Biochemist: The target is an acyl carrier protein from an unclassified Streptomyces: MSADTTTRIETEVLGFVKERTGLELGAADDLFATGAVTSLFAMHLVTHVEQTYGVSVTGSLLKLDNFRSASAVAALVTTLRQEP

The starting antibody, numbered sequentially along each chain, is: VH: DVQLQESGPSLVKPSQTLSLTCSVTGDSITSDEWSWIRKFPGNRLEYMGFVGSNGYTSYNPSLKSRISITRDTSKNQYYLDLNSVTTEDTATYYCANTFSGYWGQGTLVTVSA VL: DIVLTQSPATLSVTPGNSVSLSCRASQSIDIFLHWYQQKSHESPRLLIKYADQRVSGIPSRFSGSGSGTDFTLSINSVETEDFGMYFCQQVDGDPETFGGGTKLEIK

The two are predicted to dock like this:
């Protein structure tokens, strides 16, 4: 998976975050650091990621750490796309 | 395996503070949000509030200043304090991680003189 | 608060028959509804997330459908182990809220 693909996922996720919450974050910034957003937003992010990238987040991968930053989401998507 | 276990008194007198502990094993409490939910007689469930992965708290407005949720990351525990209880606070109290879908077994707390 | 109304309150069924449980929201919650099973003296068990996504390990006889305000949990060919309480939970609005539950009992 190329660095370009990772950056594209990060950019898309940051765009979704800005659209829904108004937060302007860097790719590694902790989305939940200030409490401005919570797991309720994370649930929307889960469904957004699943729909956008055609993946299913199940089991031990469904935890807040995997949605903590755009980079965490990009890593998660990369992992899920390598599974049948 | 993430497991949650509630502990604390089963009987509390009116006007006192109800205090419960949730012990979490199988994951660090810094990795997710951790909630308290209660089930009243008659099976009505109420989401009480949570402590976030970074320590931030959010509470159901219905409980206002009566509720406090705190944590101790070194013990991997989080806590419920509910002040000024009445008999209407009699319920089974659950600790839960609703984002990931884990729940404790629940502990019945009766508020009675 | 978003009110979830579950119906019926009690549903008596002979094992082998199929049932449908209803959850209606007071406003649109899109797909942000979960279904739980809770048997006597057990923890709530997540069955269906996001209206229709069966959780890993949940038998295929459980299915969810709906969006917006009207949601359904279907159990095809009920087994004796399925009796207990069923709750819906909305995760769209703050605070999160639950339905009043449906008790599934043996006829």
């Amino acid at each position: 998976m190329s660095a370009d693909t990772t950056t594209r996922i990060e950019t898309e996720v940051l765009g979704f975050v800005k659209e829904r919450t108004g937060l302007e974050l860097g790719a590694a910034d902790d989305l939940f650091a200030t409490g401005a957003v919570t797991s309720l937003f994370a649930m929307h992010l889960v469904t957004h990621v699943e729909q956008t990238y055609g993946v299913s987040v199940t089991g031990s991968l469904l935890k807040l750490d995997n949605f903590r930053s755009a980079s965490a989401v990009a890593a998660l998507v990369t992992t899920l796309r390598q599974e049948p | 395996d993430v497991q949650l276990q509630e502990s604390g008194p089963s009987l509390v007198k009116p006007s006192q503070t109800l205090s419960l502990t949730c012990s979490v094993t199988g994951d660090s409490i810094t990795s997710d949000e951790w909630s308290w939910i209660r089930k009243f007689p008659g099976n009505r469930l109420e989401y009480m509030g949570f402590v976030g992965s970074n320590g931030y708290t959010s509470y159901n407005p219905s409980l206002k200043s009566r509720i406090s949720i705190t944590r101790d990351t070194s013990k991997n525990q989080y806590y419920l304090d509910l002040n000024s209880v009445t008999t209407e606070d009699t319920a089974t109290y659950y600790c839960a991680n609703t984002f990931s879908g884990y729940w404790g077994q629940g502990t019945l707390v009766t508020v009675s003189a | 608060d978003i009110v979830l109304t579950q119906s019926p309150a009690t549903l008596s069924v002979t094992p082998g028959n199929s049932v449908s449980l209803s959850c209606r929201a007071s406003q649109s919650i899109d797909i942000f509804l979960h279904w739980y099973q809770q048997k006597s003296h057990e923890s709530p068990r997540l069955l269906i997330k996001y209206a229709d996504q069966r959780v890993s390990g949940i038998p295929s006889r459980f299915s969810g459908s709906g969006s917006g305000t009207d949601f359904t949990l279907s159990i095809n060919s009920v087994e004796t182990e399925d009796f207990g309480m069923y709750f819906c939970q909305q995760v769209d609005g703050d605070p999160e809220t639950f339905g009043g539950g449906t008790k599934l009992e043996i006829k």

Structural biologist: All structures and binding outcomes here are computed, and none has been measured.

Biochemist: Should VH Glu33 to Thr, VH Asn54 to Tyr and VL Phe32 to Ser go into affinity maturation?

Structural biologist: No; predicted binding drops sharply, with no reliable pose. Glu33 originally hydrogen-bonds to target Ser39, Asn54 to the backbone of target Phe32 and Ala33, and VL Phe32 covers target Met43, His44 and Thr47. Any of these losses could matter.

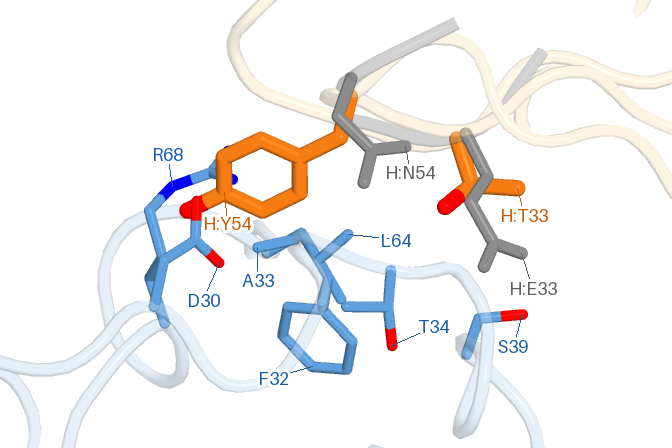
VH Asn54 to Tyr and Glu33 to Thr, overlaid on the earlier pose near target Ala33 and Ser39, with old side chains gray, new ones orange and target residues blue. Each close-up shows one of several predicted models, with close polar atoms joined by dashes; the discussion ignores those that don't recur across predictions.

Biochemist: How does affinity respond to VH Glu33 to Asp, VL Gln53 to Glu and VL Asp92 to Phe?

Structural biologist: Predicted affinity falls steeply, and the pose is uncertain. The shorter Asp33 may not reach target Ser39, Glu53 could repel Gln53's partner, target Glu50, and Phe92 cannot hydrogen-bond to target His44.

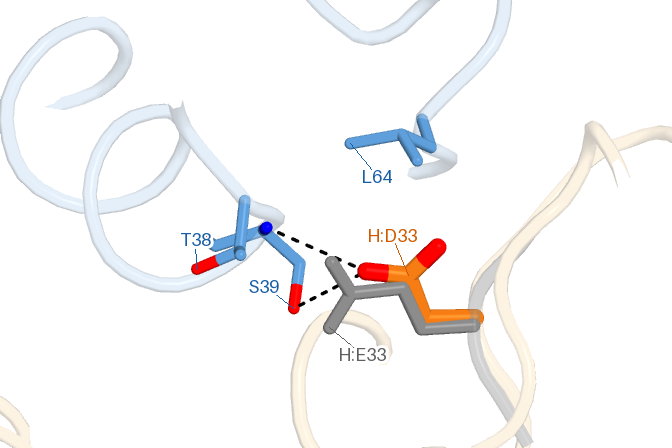
VH Glu33 to Asp, beside target Thr38 and Ser39.

Biochemist: Do VH Phe50 to Tyr, VL Phe32 to Arg and VL Asp92 to Trp improve binding?

Structural biologist: No, predicted binding declines greatly, without a dependable pose. Phe50 normally rests against target Thr38. Arg32 and Trp92 may fit poorly around target His44.

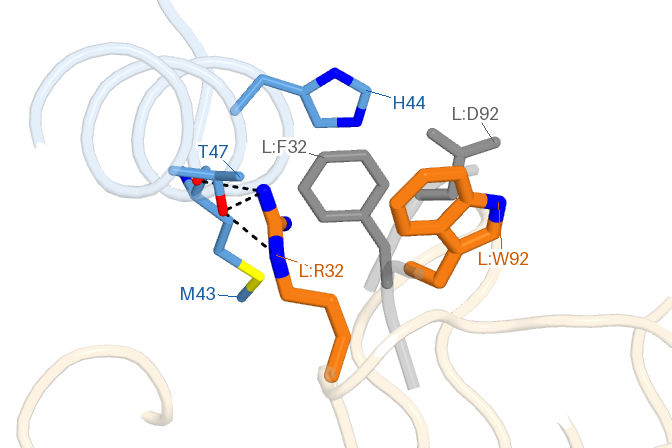
VL Phe32 to Arg and Asp92 to Trp, near target Met43, His44 and Thr47.

Biochemist: Do VH Ser31 to Tyr, VH Thr98 to Leu and VL Asp94 to Gln give the target a stronger partner?

Structural biologist: Yes, a stronger one in prediction, and it becomes the incumbent. Tyr31 trades a backbone hydrogen bond with target Asp65 for light contact with Leu64, Asp65 and Arg68, while VH Glu33 gains target Leu64. Positions 98 and 94 keep their partners, target Met43 and Leu40. The contacts don't clearly explain the gain.

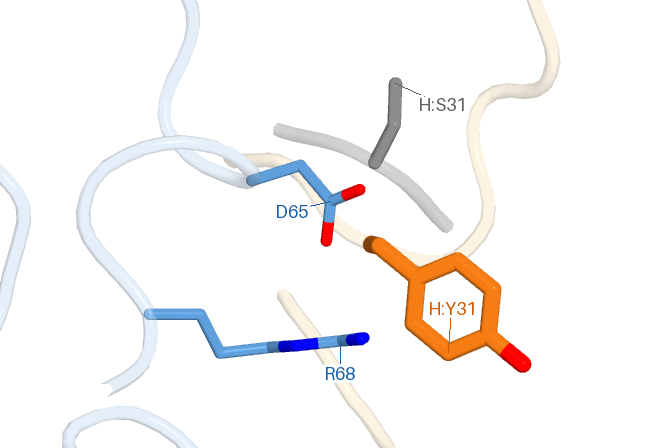
VH Ser31 to Tyr, beside target Asp65 and Arg68.

Biochemist: Should VH Asp27 to Glu, Tyr31 to His and Tyr56 to Asn go forward?

Structural biologist: No; they are predicted to undermine binding. His31's backbone bonds to target Arg68, but Glu27 loses a faint contact with target Lys63, and Asn56 only grazes target Gly35, which the tyrosine covered.

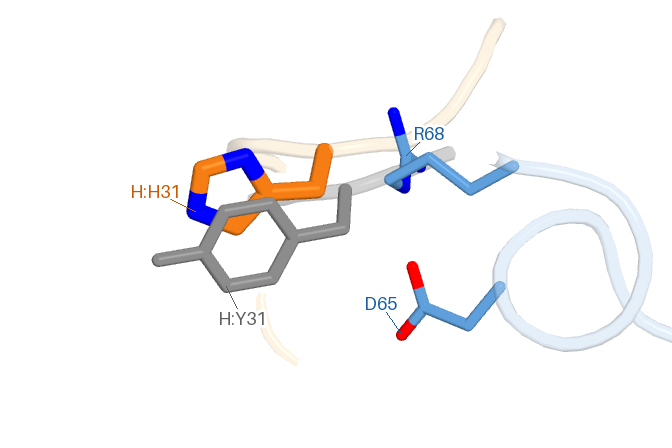
VH Tyr31 to His, beside target Asp65 and Arg68.

Biochemist: What about VH Tyr31 to Ser, VL Gly93 to Glu and VL Glu96 to Val?

Structural biologist: Predicted affinity falls. Both VL positions still meet target Leu40, and Ser31's backbone bonds to target Arg68. As in the previous mutant, VH Glu33 loses target Leu64 and VL Phe32 loses target Met43.

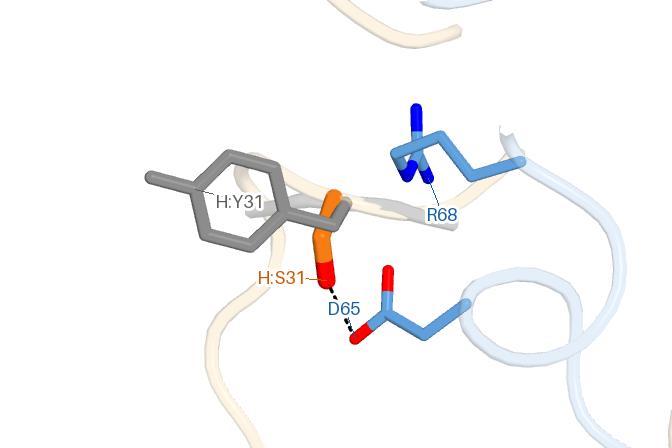
VH Tyr31 to Ser, beside target Asp65 and Arg68.

Biochemist: Do VH Ser53 to Val, VL Asp92 to Tyr and VL Glu96 to Leu improve on the incumbent?

Structural biologist: Yes, modelled binding improves, and all three stay. Val53 settles against target Phe32, which serine only brushed, and VH Tyr31 gains that ring plus a hydrogen bond to target Asp30. Tyr92 lies against target His44 instead of hydrogen-bonding, while Leu96 loosens from target Leu40. Covering the aromatic ring may outweigh the losses, which again include target Leu64 and Met43 contacts.

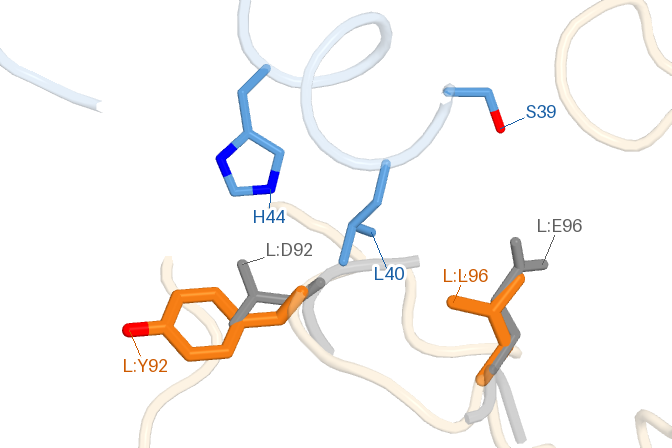
VL Asp92 to Tyr and Glu96 to Leu, near target Leu40 and His44.

Biochemist: Do VH Asp32 to Met, VH Glu33 to Tyr and VL Tyr50 to Phe make a stronger partner?

Structural biologist: No, a far weaker one is predicted, with no trustworthy pose. In the incumbent, Asp32 skims target Leu64 and Tyr50 meets target Met43 and Thr47. Losing Glu33's bonds to target Ser39 is again a suspect.

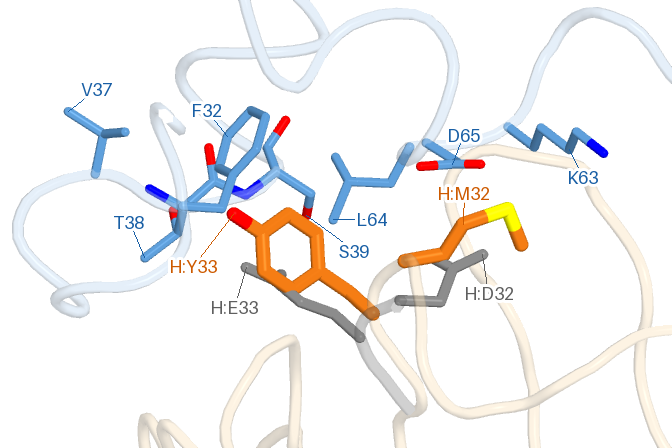
VH Glu33 to Tyr and Asp32 to Met, overlaid on the earlier pose near target Ser39 and Leu64.

Biochemist: Should VL Asp52 to Asn, Gly93 to Glu and Pro95 to Leu go into maturation?

Structural biologist: Yes; they are predicted to boost binding, giving a new incumbent. Positions 52 and 95 make no lasting target contact, and 93 still grazes target Leu40. VL Gln94 gains target Thr38, so the effect may be indirect, perhaps a reshaping of CDR-L3 without proline.

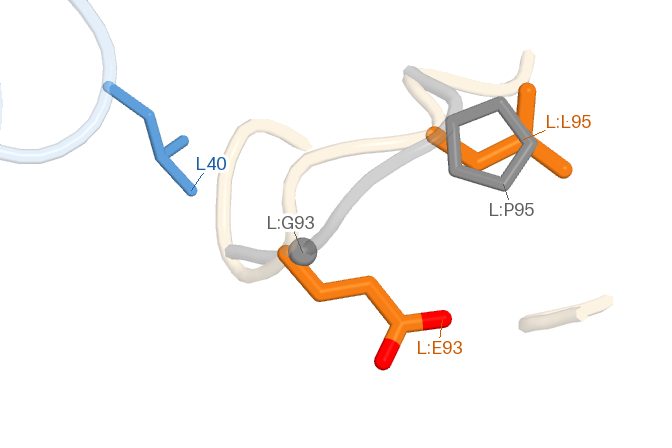
VL Gly93 to Glu and Pro95 to Leu, near target Leu40.

Biochemist: How does affinity change with VH Tyr31 to Asn, VH Tyr56 to Phe and VL Ile31 to Lys?

Structural biologist: Predicted affinity falls. Tyr31 spans target Asp30, Phe32, Leu64, Asp65 and Arg68, whereas Asn31 holds only Arg68. Phe56, lacking the hydroxyl, loses a bond to target Thr34's backbone. Lys31 keeps target Thr47.

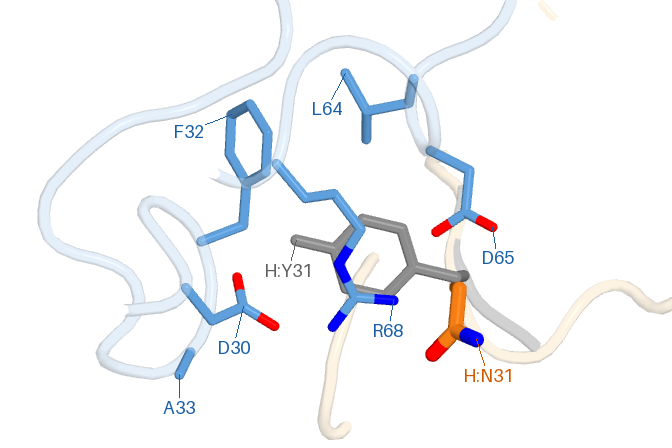
VH Tyr31 to Asn, near target Asp30, Phe32 and Arg68.

Biochemist: Is binding better with VH Asp27 to Ser, VH Phe99 to Tyr and VL Tyr92 to Arg?

Structural biologist: No, predicted binding declines drastically, and the pose is unresolved. Ser27 cannot keep the salt bridge to target Lys63. Phe99 sits among target Ala42, Met43, Val46, Leu62, Leu64 and Phe67, a greasy pocket where a hydroxyl is probably unwelcome. Tyr92 offers little contact to lose.

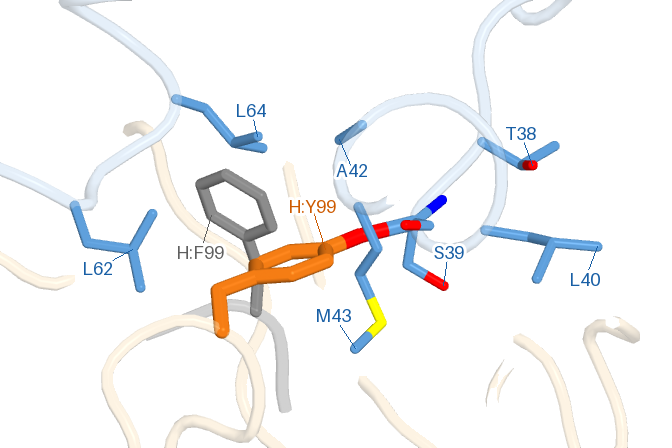
VH Phe99 to Tyr, among target Ala42, Met43, Leu62 and Leu64.

Biochemist: Do VH Leu98 to Tyr, VH Ser100 to Asp and VL Ile31 to Leu give a stronger partner?

Structural biologist: No, a much weaker one in the model. Tyr98 gains a hydrogen bond to target Ser39, but Asp100 loses serine's bond to target Leu62's backbone, and Leu31 leaves target Thr47. VH Tyr31 also releases target Asp30 and Phe32.

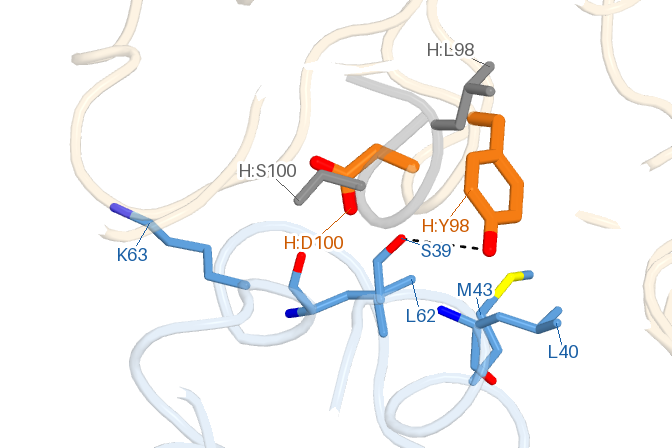
VH Ser100 to Asp and Leu98 to Tyr, near target Ser39, Met43 and Leu62.

Biochemist: Should VL Phe32 to Ser, Tyr50 to Asn and Gln53 to Lys go forward?

Structural biologist: They are optional; predicted binding is about unchanged, and the incumbent stays. Ser32 gives up most contact with target His44 and Thr47, and Lys53 forms no salt bridge with target Glu50. Asn50's hydrogen bond to target Thr47 may compensate for the lost rings.

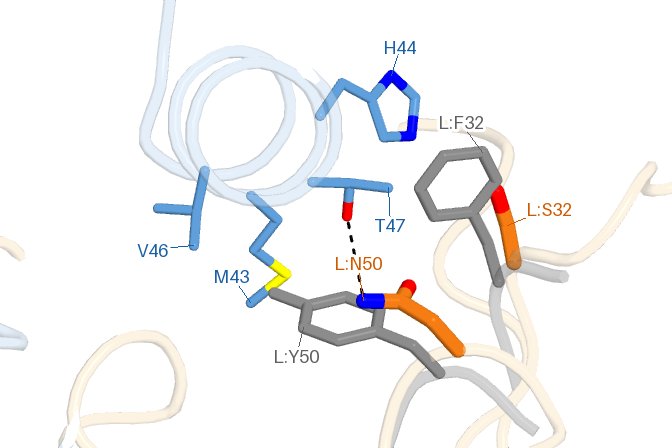
VL Tyr50 to Asn and Phe32 to Ser, near target His44 and Thr47.

Biochemist: What happens with VH Tyr31 to Trp, VH Asn54 to Ser and VL Ile31 to Arg?

Structural biologist: Predicted affinity falls sharply. Trp31 retains only target Arg68, so an aromatic ring alone seems insufficient. Ser54 and VH Tyr56 lose their bonds to the backbone of target Ala33 and Thr34. Arg31 keeps target Thr47.

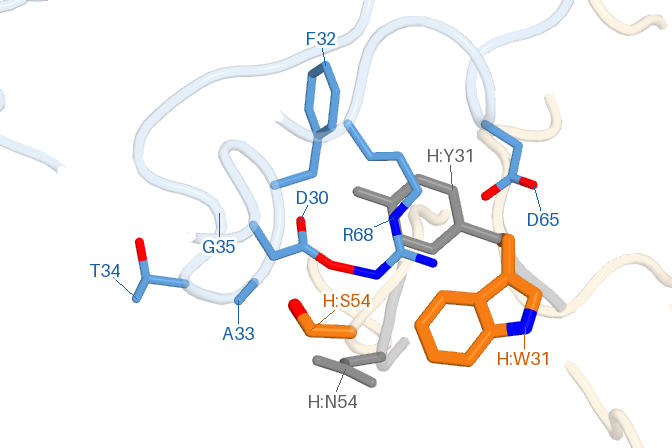
VH Tyr31 to Trp and Asn54 to Ser, near target Ala33 and Arg68.

Biochemist: Do VH Tyr31 to Val, VL Tyr50 to Phe and VL Gln94 to Asn improve binding?

Structural biologist: No, computed binding declines greatly. Val31 keeps just target Asp65 and Arg68, and the shorter Asn94 trades its hydrogen bond with target Thr38 for contact with Leu40. Phe50 keeps tyrosine's contacts, making it a less likely cause.

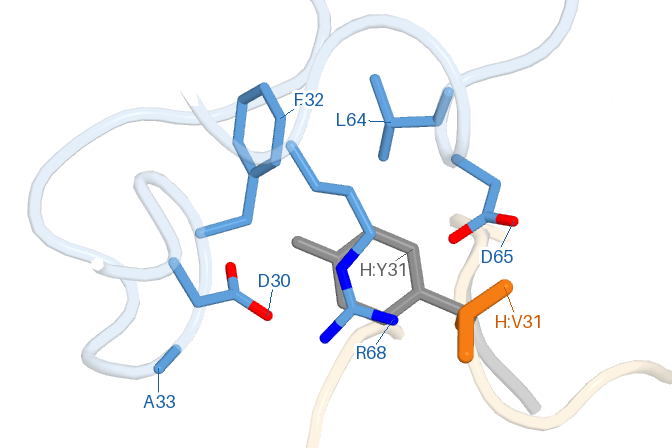
VH Tyr31 to Val, near target Asp65 and Arg68.

Biochemist: Do VH Asp27 to Gln, Ser28 to His and Ser100 to Asp make a stronger partner?

Structural biologist: No, a far weaker one is predicted. Gln27 loses the salt bridge to target Lys63, and position 28 stays out of contact. Asp100 shifts its backbone partner from target Leu62 to Leu64, and VH Tyr31 again releases target Asp30 and Phe32.

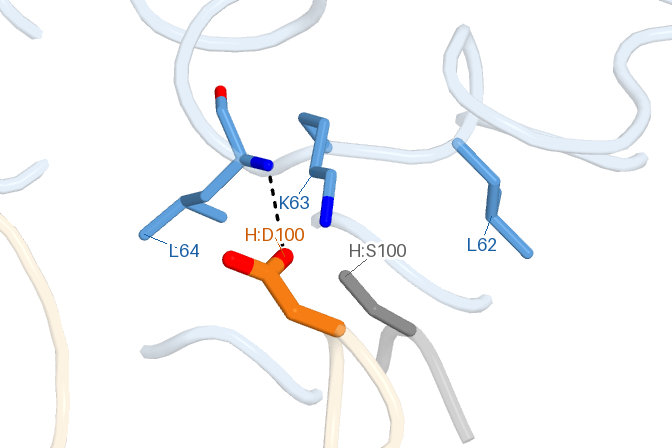
VH Ser100 to Asp, beside target Leu62, Lys63 and Leu64.

Biochemist: Which design is best overall?

Structural biologist: The incumbent, with VH Tyr31, Val53 and Leu98, and VL Asn52, Tyr92, Glu93, Gln94, Leu95 and Leu96. Its interface is confidently modelled, and its predicted binding far exceeds the start's: VH: DVQLQESGPSLVKPSQTLSLTCSVTGDSITYDEWSWIRKFPGNRLEYMGFVGVNGYTSYNPSLKSRISITRDTSKNQYYLDLNSVTTEDTATYYCANLFSGYWGQGTLVTVSA VL: DIVLTQSPATLSVTPGNSVSLSCRASQSIDIFLHWYQQKSHESPRLLIKYANQRVSGIPSRFSGSGSGTDFTLSINSVETEDFGMYFCQQVYEQLLTFGGGTKLEIK

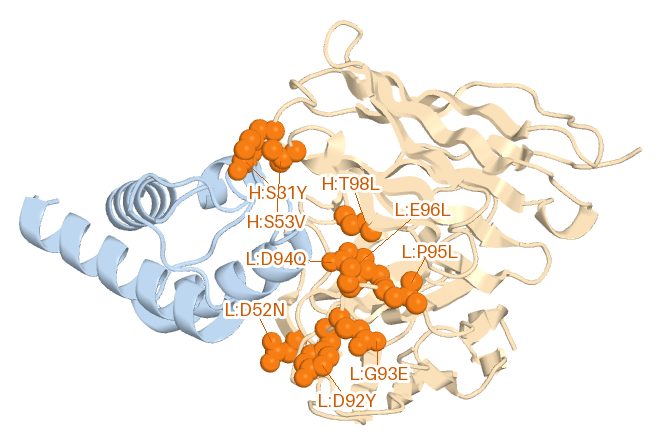
The final complex, with the target pale blue, the binder pale orange and changed side chains as orange spheres.

Biochemist: What does this target want from a binder?

Structural biologist: The predictions favor VH Phe99 in the hydrophobic pocket, VH Glu33 bonding to target Ser39, and VH Tyr31 reaching target Asp30 and Phe32, with nonpolar VH Val53 also against that ring. Around them, they favor acidic VH Asp27 for target Lys63, backbone hydrogen bonds from VH Asn54, Tyr56 and Ser100, and VL Gln94 for target Thr38.

They disfavor mutants that replace VH Tyr31, Glu33 or Phe99, or put aspartate at VH 100, while VL 32, 50 and 53 look more forgiving. Since replacements always come in groups, each residue's role remains an inference.